Q: The target is phage tail assembly chaperone G from Carnobacterium divergens.

Target sequence: MPKPLELTLIDSEGNKNHFKQERVPMRKMIEALQLQDEFEMGLIQTNVDGVTKKLEFVAGCFDDSRVTAESIIEGLDAREFKSKIQNIISNVMGMDDADPKEQEN

Starting nanobody, numbered sequentially along its chain: EVQLVESGGGLVQAGDSLRLSCTASGRTGDIRATAWFRQAPGKEREFVSVIYKILGTTDYADSVRGRFSISADSAKNTVYLQMNSLKPEDTAVYYCAVLANVSRDGSVPGGKEIHWGQGTQVTVSS

Structure prediction before any mutation:
Amino acid sequence: MPKPLELTLIDSEGNKNHFKQERVPMRKMIEALQLQDEFEMGLIQTNVDGVTKKLEFVAGCFDDSRVTAESIIEGLDAREFKSKIQNIISNVMGMDDADPKEQEN
Amino acid sequence: EVQLVESGGGLVQAGDSLRLSCTASGRTGDIRATAWFRQAPGKEREFVSVIYKILGTTDYADSVRGRFSISADSAKNTVYLQMNSLKPEDTAVYYCAVLANVSRDGSVPGGKEIHWGQGTQVTVSS
Repeated sequence: MPKPLELTLIDSEGNKNHFKQERVPMRKMIEALQLQDEFEMGLIQTNVDGVTKKLEFVAGCFDDSRVTAESIIEGLDAREFKSKIQNIISNVMGMDDADPKEQEN
Repeated sequence: EVQLVESGGGLVQAGDSLRLSCTASGRTGDIRATAWFRQAPGKEREFVSVIYKILGTTDYADSVRGRFSISADSAKNTVYLQMNSLKPEDTAVYYCAVLANVSRDGSVPGGKEIHWGQGTQVTVSS
């Protein structure tokens, strides 16, 4: 099994909740690529909409219903957005780290 | 390499319906998504609607949601925008755009590009 997707959120009572998602179907990879296309085509017209779309996508990768765009908004430190949210999106797209010529996709 | 021809624009009255068409020719097999944008005089071009080829996913700007519907006829390489309950605020030049994969013949590996139509005018009088 590939490494699960992981996310830790602080709830309204201050508890740390750890979520793991073991399986991520190919549909989610296609949806991640479509999200990238949305940015490239200029379909997303504000930075707030862009962040919101990314949070909705990530939340939708988890079967646990406690992971939602709203619970991420309230429970994830904003400074972890890149290391957690963007990293999950890249992982789901199957992106390799080291190829500077990745434009071929 | 992809050519787009928009049609269906015109002058209508508020409350009327209109259907725009965007027909693609050339290397249409590389198209990943087709979208409609519009630009009113003195305003920036704005997103209206999109349809994705693989999953058939659609999305709409909030200002048109519930009134406009996007669909595709893959046999005709044509995407339609059905515009119902038109308002004077919908007056704009409507542009079709496609996101397509660049050919994998080695000239531009793995890239994507956007192709735009020349636009069709929609005018809604009150």

A: The complexes discussed here are computed models, so every binding outcome is a prediction rather than a measurement.

Q: In the binder's CDR2, L55 rests against target R27 and I30. What happens to binding with L55F?

A: Predicted binding decreases, and the model finds no reliable placement for the binder. The rigid ring may fit this spot less well than leucine. The starting sequence remains the baseline.

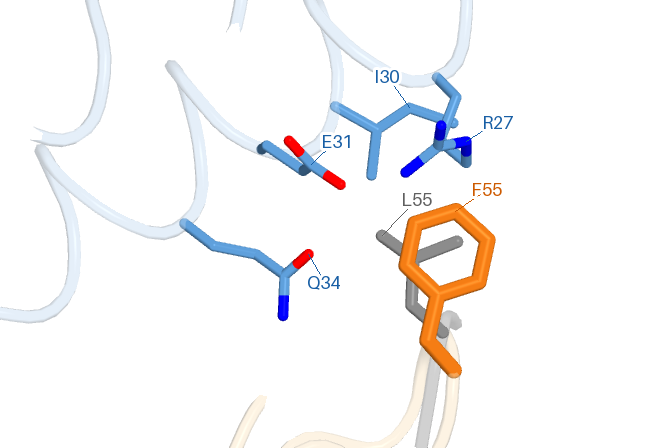
L55F beside target R27, I30, E31 and Q34, with the old side chain gray, the new one orange and target residues blue. Only one of the repeated predictions is pictured each time, with dashes for its possible hydrogen bonds; the discussion ignores those that don't recur across predictions.

Q: Its CDR2 neighbor I54 also touches target I30. True or false: I54M strengthens binding.

A: False; predicted binding is essentially unchanged. Methionine still meets I30, and binder Y52 gains contact with target E38. One nonpolar side chain seems to stand in for the other, and the baseline keeps I54.

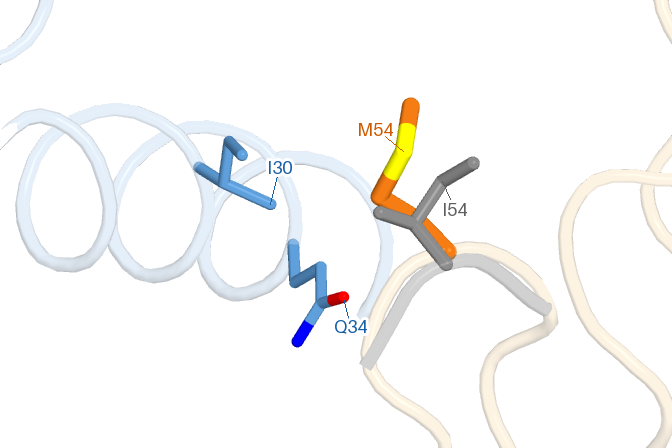
I54M with target I30 and Q34.

Q: How does L55F+V98T fare against the baseline? Binder L55 contacts target R27 and I30, while V98 in CDR3 only grazes target M41.

A: It is predicted to fare worse, with no dependable binding arrangement. This resembles L55F alone, so there is no sign that V98T compensates.

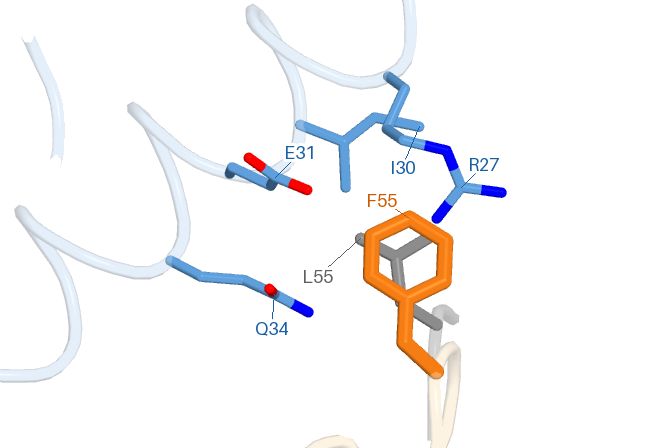
L55F, one edit of the pair, near target R27, I30, E31 and Q34.

Q: In CDR2, T57 hardly reaches target Q34, and in CDR3, L99 lies against target D37 and M41. Does T57R+L99Y improve recognition?

A: Yes, predicted recognition improves, and this design becomes the baseline. R57 lies against target E31 and hydrogen-bonds to Q34. Y99 keeps leucine's contacts and adds packing and a hydrogen bond with target E40. Binder Y52 also meets target E38, and binder I54 gains a backbone hydrogen bond with Q34. Longer side chains that donate hydrogen bonds plausibly suit this acidic helical surface, though neither edit can take the credit alone.

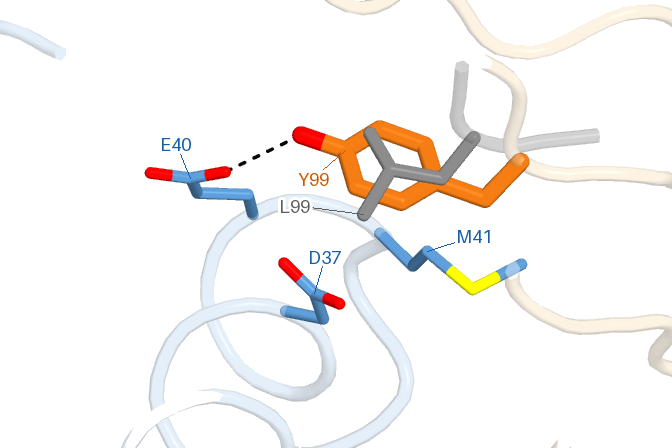
L99Y with target D37, E40 and M41.

Q: Binder R57 now touches target E31 and hydrogen-bonds to Q34. If I introduce R57I, what happens to binding?

A: Computed binding decreases sharply, and no trustworthy complex emerges. Isoleucine lacks arginine's reach, charge and hydrogen-bonding groups, any of which could matter here.

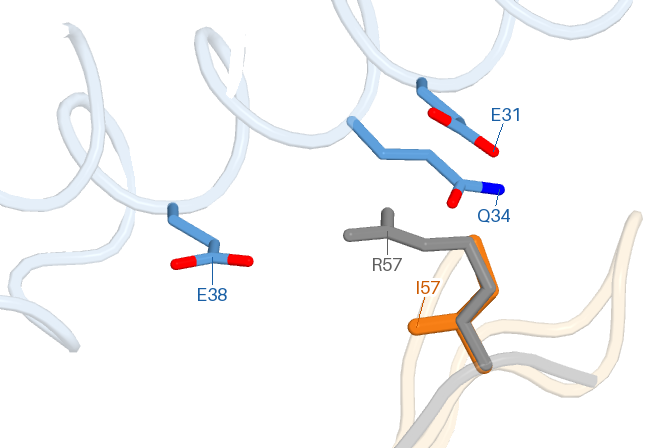
R57I with target E31, Q34 and E38.

Q: R32 in CDR1 forms a salt bridge with target D37. D59 in CDR2 forms one with target K53, but sits near the like-charged E38. True or false: R32K+D59N strengthens binding.

A: False; predicted binding gets much weaker, and the binder's position becomes uncertain. Losing the K53 pairing may outweigh any relief from repulsion, or lysine may replace arginine poorly. This design cannot separate the two.

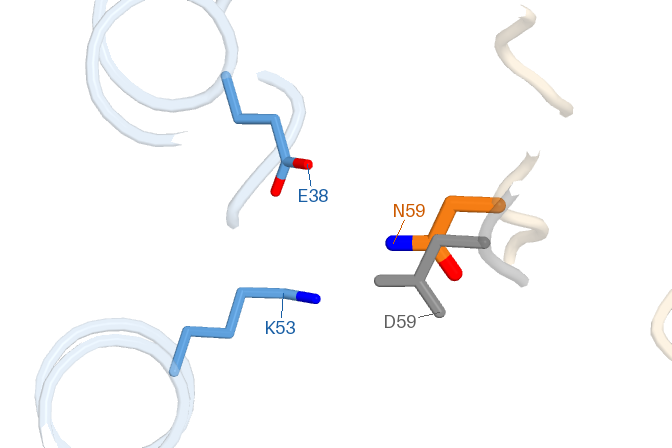
D59N with target E38 and K53.

Q: Binder I54 touches target I30 and has a backbone hydrogen bond with Q34, while binder L55 meets R27 and I30. How does I54Y+L55Y compare with the baseline?

A: It fares far worse in the predictions, without a credible docking arrangement. Two bulky rings may crowd this stretch of helix, consistent with L55F.

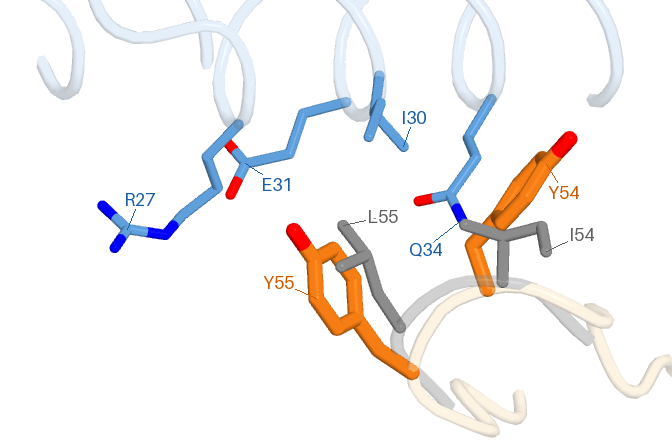
I54Y+L55Y with target R27, I30, E31 and Q34.

Q: Does R57E improve recognition, replacing the binder arginine that contacts target E31 and Q34?

A: No, modelled recognition worsens greatly. Glutamate still hydrogen-bonds to Q34, but puts a negative charge beside E31, and binder I54 loses its backbone bond with Q34. Charge repulsion is a likely cause.

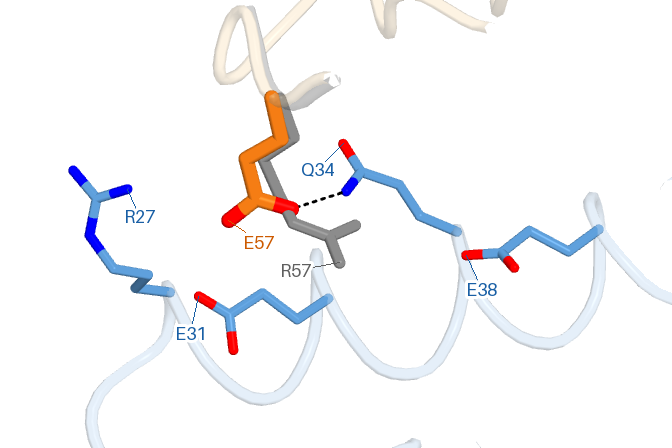
R57E with target R27, E31, Q34 and E38.

Q: Binder D59 pairs with target K53 near E38, and binder Y99 covers target D37, E40 and M41. What happens with D59P+Y99T?

A: Binding is expected to fall steeply, and the model cannot settle on a placement. Proline removes a charge and constrains the backbone, while threonine is much shorter than tyrosine. Either could be responsible.

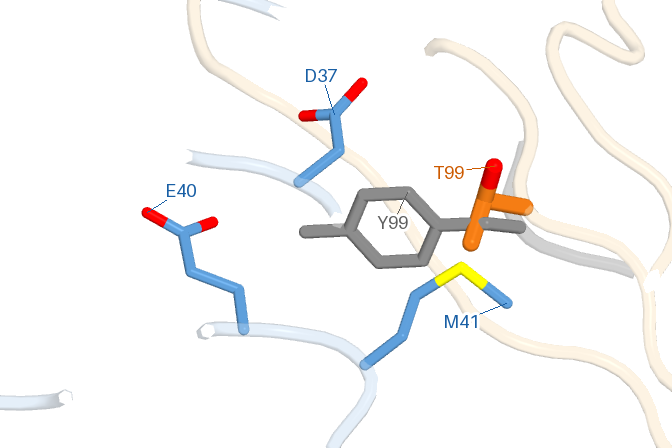
Y99T with target D37, E40 and M41.

Q: True or false: Y99V alone, replacing the binder ring over target D37, E40 and M41, strengthens binding.

A: False; computed binding gets far weaker, with no convincing bound arrangement. Valine cannot supply the side-chain hydrogen bond to E40 and is probably too short to span these residues.

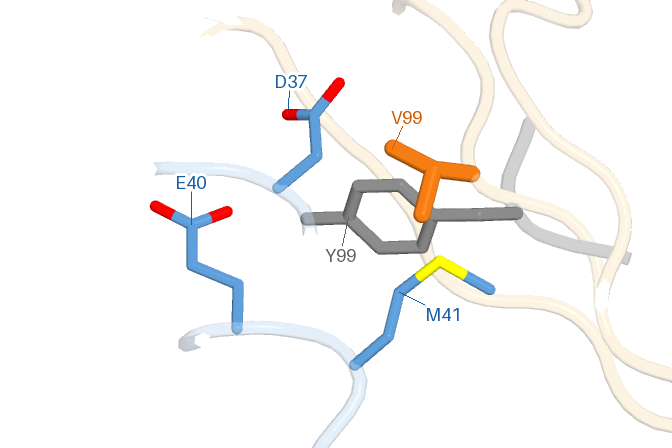
Y99V with target D37, E40 and M41.

Q: A33 in CDR1 only brushes target M41. How does A33L fare against the baseline?

A: It is predicted to fare better. Leucine nestles against target M41 and the loop residue L43, probably covering nonpolar surface that alanine leaves open. A33L joins T57R+L99Y in the baseline.

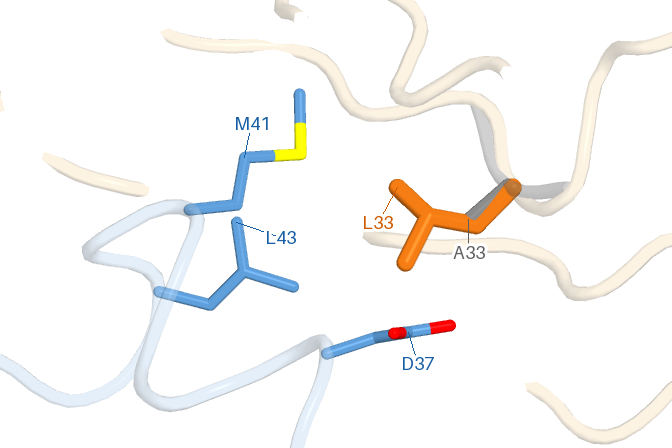
A33L with target D37, M41 and L43.

Q: A35 in CDR1 skims target M41 and L43, and binder I54 contacts target I30 and Q34. Does A35K+I54V improve recognition?

A: No, predicted recognition is much worse, and the complex is too uncertain to read contacts from. Lysine may force a long, charged side chain into a nonpolar patch, although shortening I54 could contribute.

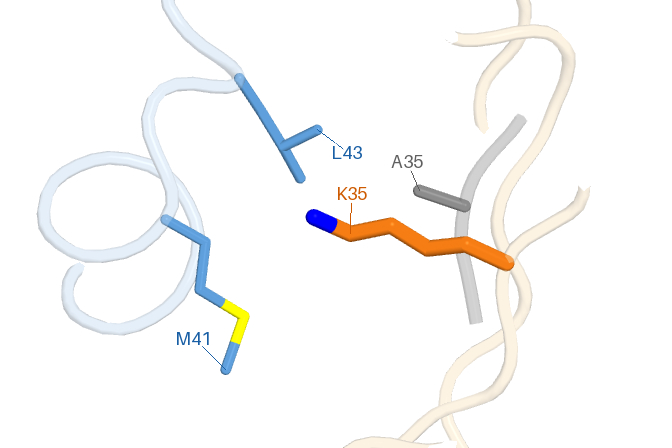
A35K with target M41 and L43.

Q: Binder Y99 lies over target D37, E40 and M41, hydrogen-bonding to E40. What does Y99Q do to binding?

A: Predicted binding decreases. Glutamine keeps D37 and M41 but loses both interactions with E40. Its length may explain why it costs less than valine, while still falling short of tyrosine.

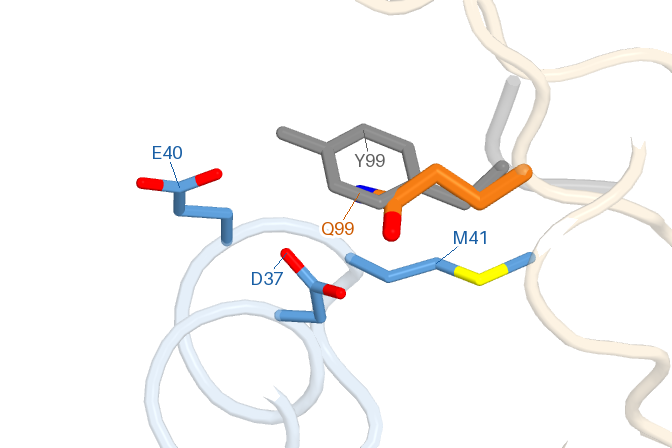
Y99Q with target D37, E40 and M41.

Q: R57T+Y99L restores two starting residues, replacing the arginine at target E31 and Q34 and the tyrosine at D37, E40 and M41. True or false: it strengthens binding.

A: False; modelled binding gets weaker. T57 scarcely reaches Q34, and L99 rests only on D37. Binder L55 gains contact with Q34, but I54 loses its backbone bond there. The arginine and tyrosine pair apparently still matters with L33 present.

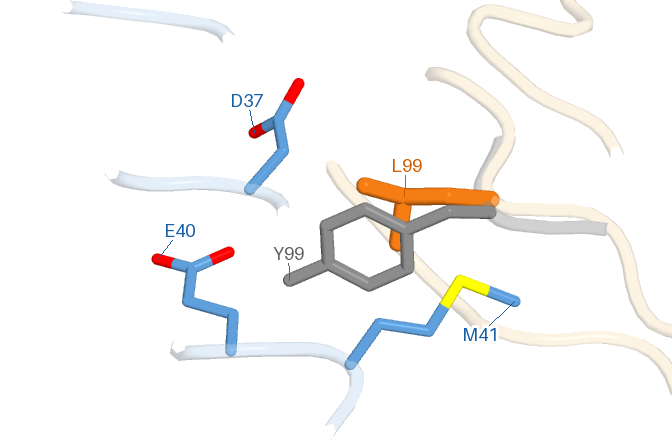
Y99L with target D37, E40 and M41.

Q: Binder R32 has its salt bridge to target D37. How does R32I compare with the baseline?

A: It is expected to fare worse. Isoleucine makes only glancing contact with D37, and the lost charge pairing is the likely cost.

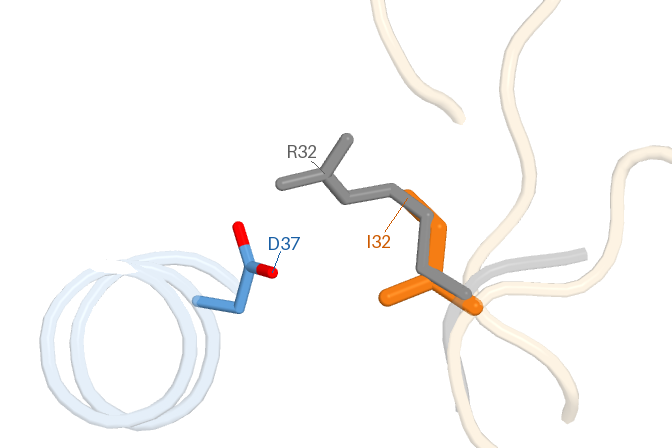
R32I with target D37.

Q: Binder A35 lightly touches target M41 and L43, and binder R57 engages target E31 and Q34. Does A35V+R57Y improve recognition?

A: No, computed recognition worsens greatly. V35 does press against M41 and L43, and Y57 lies on E31 and hydrogen-bonds to target R27 and E31. However, backbone hydrogen bonds vanish between framework R45 and F47 and target Q45, and between binder I54 and Q34. The new contacts may come at the price of shifting the binder, though which edit is responsible is unclear.

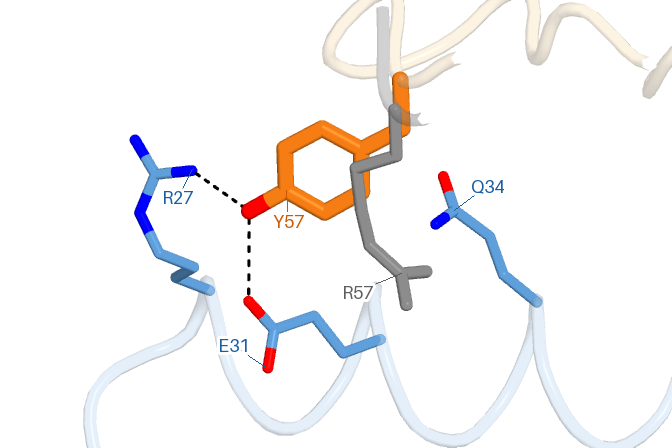
R57Y with target R27, E31 and Q34.

Q: In the baseline, Y52 of CDR2 sits against target Q34 and E38 and hydrogen-bonds to E38. What happens if I introduce Y52F?

A: Predicted binding increases, and Y52F enters the baseline. Phenylalanine keeps both packing contacts without the hydrogen bond. The contacts do not explain the gain; perhaps stripping water from the hydroxyl costs more than its bond repays.

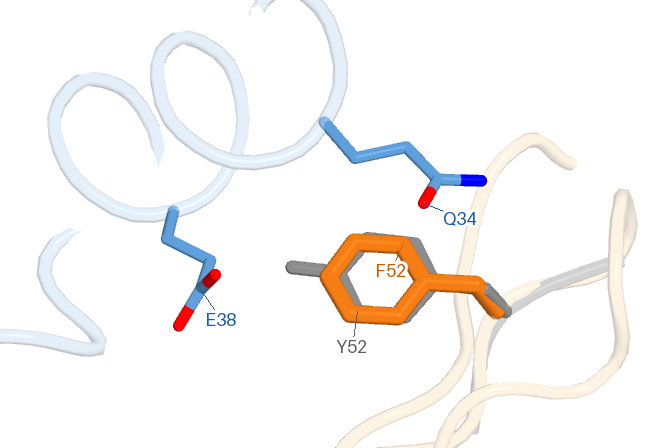
Y52F with target Q34 and E38.

Q: Binder L55 still leans on target R27 and I30. True or false: L55V strengthens binding.

A: False; predicted binding gets much weaker. Valine loses I30 and only grazes target R27 and Q34, while binder R57 trades its contact with target E31 for a salt bridge to E38. Together with the aromatic edits, this suggests that position 55 needs leucine's size and shape.

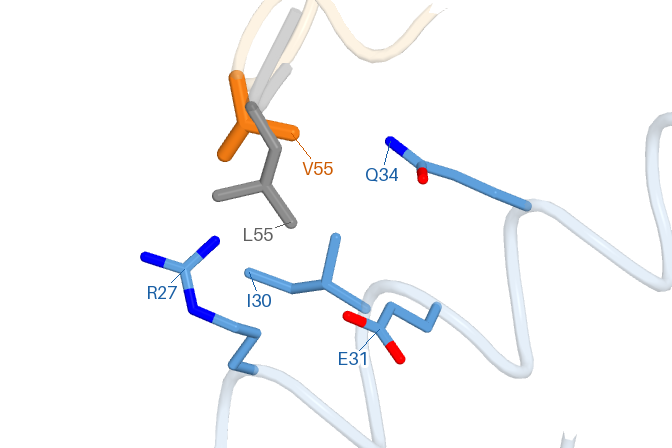
L55V with target R27, I30, E31 and Q34.

Q: I114 in CDR3 rests on target M41. How does I114L fare against the baseline?

A: It fares worse in the predictions. Leucine also touches M41, so the contacts offer no explanation, though the different branching may alter the fit.

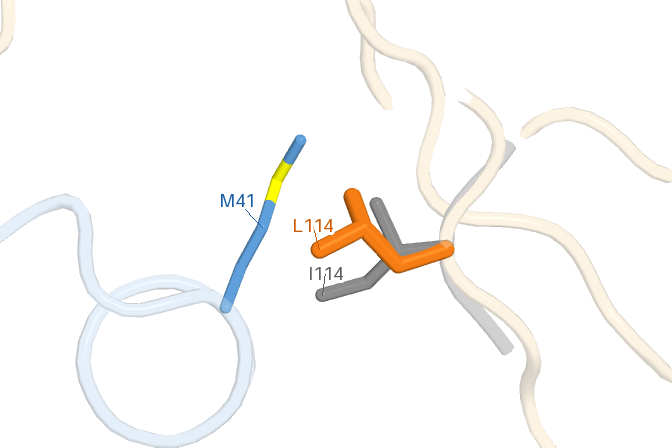
I114L with target M41.

Q: Which design is best overall?

A: The one carrying A33L+Y52F+T57R+L99Y. It is predicted to bind far better than the start, and its interface is modelled with confidence.

Its sequence: EVQLVESGGGLVQAGDSLRLSCTASGRTGDIRLTAWFRQAPGKEREFVSVIFKILGRTDYADSVRGRFSISADSAKNTVYLQMNSLKPEDTAVYYCAVYANVSRDGSVPGGKEIHWGQGTQVTVSS

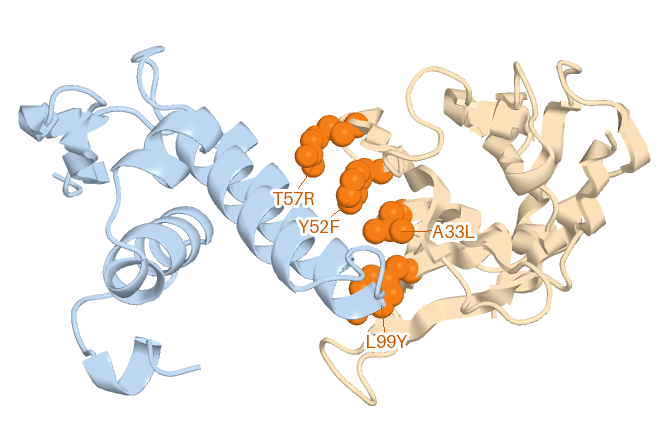
The final complex, with the target pale blue, the binder pale orange and the side chains of A33L+Y52F+T57R+L99Y as orange spheres.

Q: What does this target want from a binder?

A: Along its acidic helical surface, the predictions favor positive charges and long hydrogen-bond donors: binder R32 at target D37, R57 at E31 and Q34, and Y99 spanning D37, E40 and M41. Binder K112 adds salt bridges to target D37 and E40, and binder D59 to target K53, though neither is tested alone.

They also favor closely fitted nonpolar side chains. Binder L33 and I114, with F37, F47 and V50, cover the target's M41 and L43 patch. Binder L55 suits target R27 and I30, and F52 is preferred to tyrosine against target Q34 and E38. Binder position 54 accepts isoleucine or methionine.

On the binder, the predictions argue against glutamate or isoleucine at 57, smaller side chains at 99, rings or valine at 55, isoleucine at 32 and leucine at 114. Enlarging A35 looks risky, although that evidence comes only from paired edits, as does gaining side-chain contacts at the expense of backbone hydrogen bonds with target Q34 and Q45.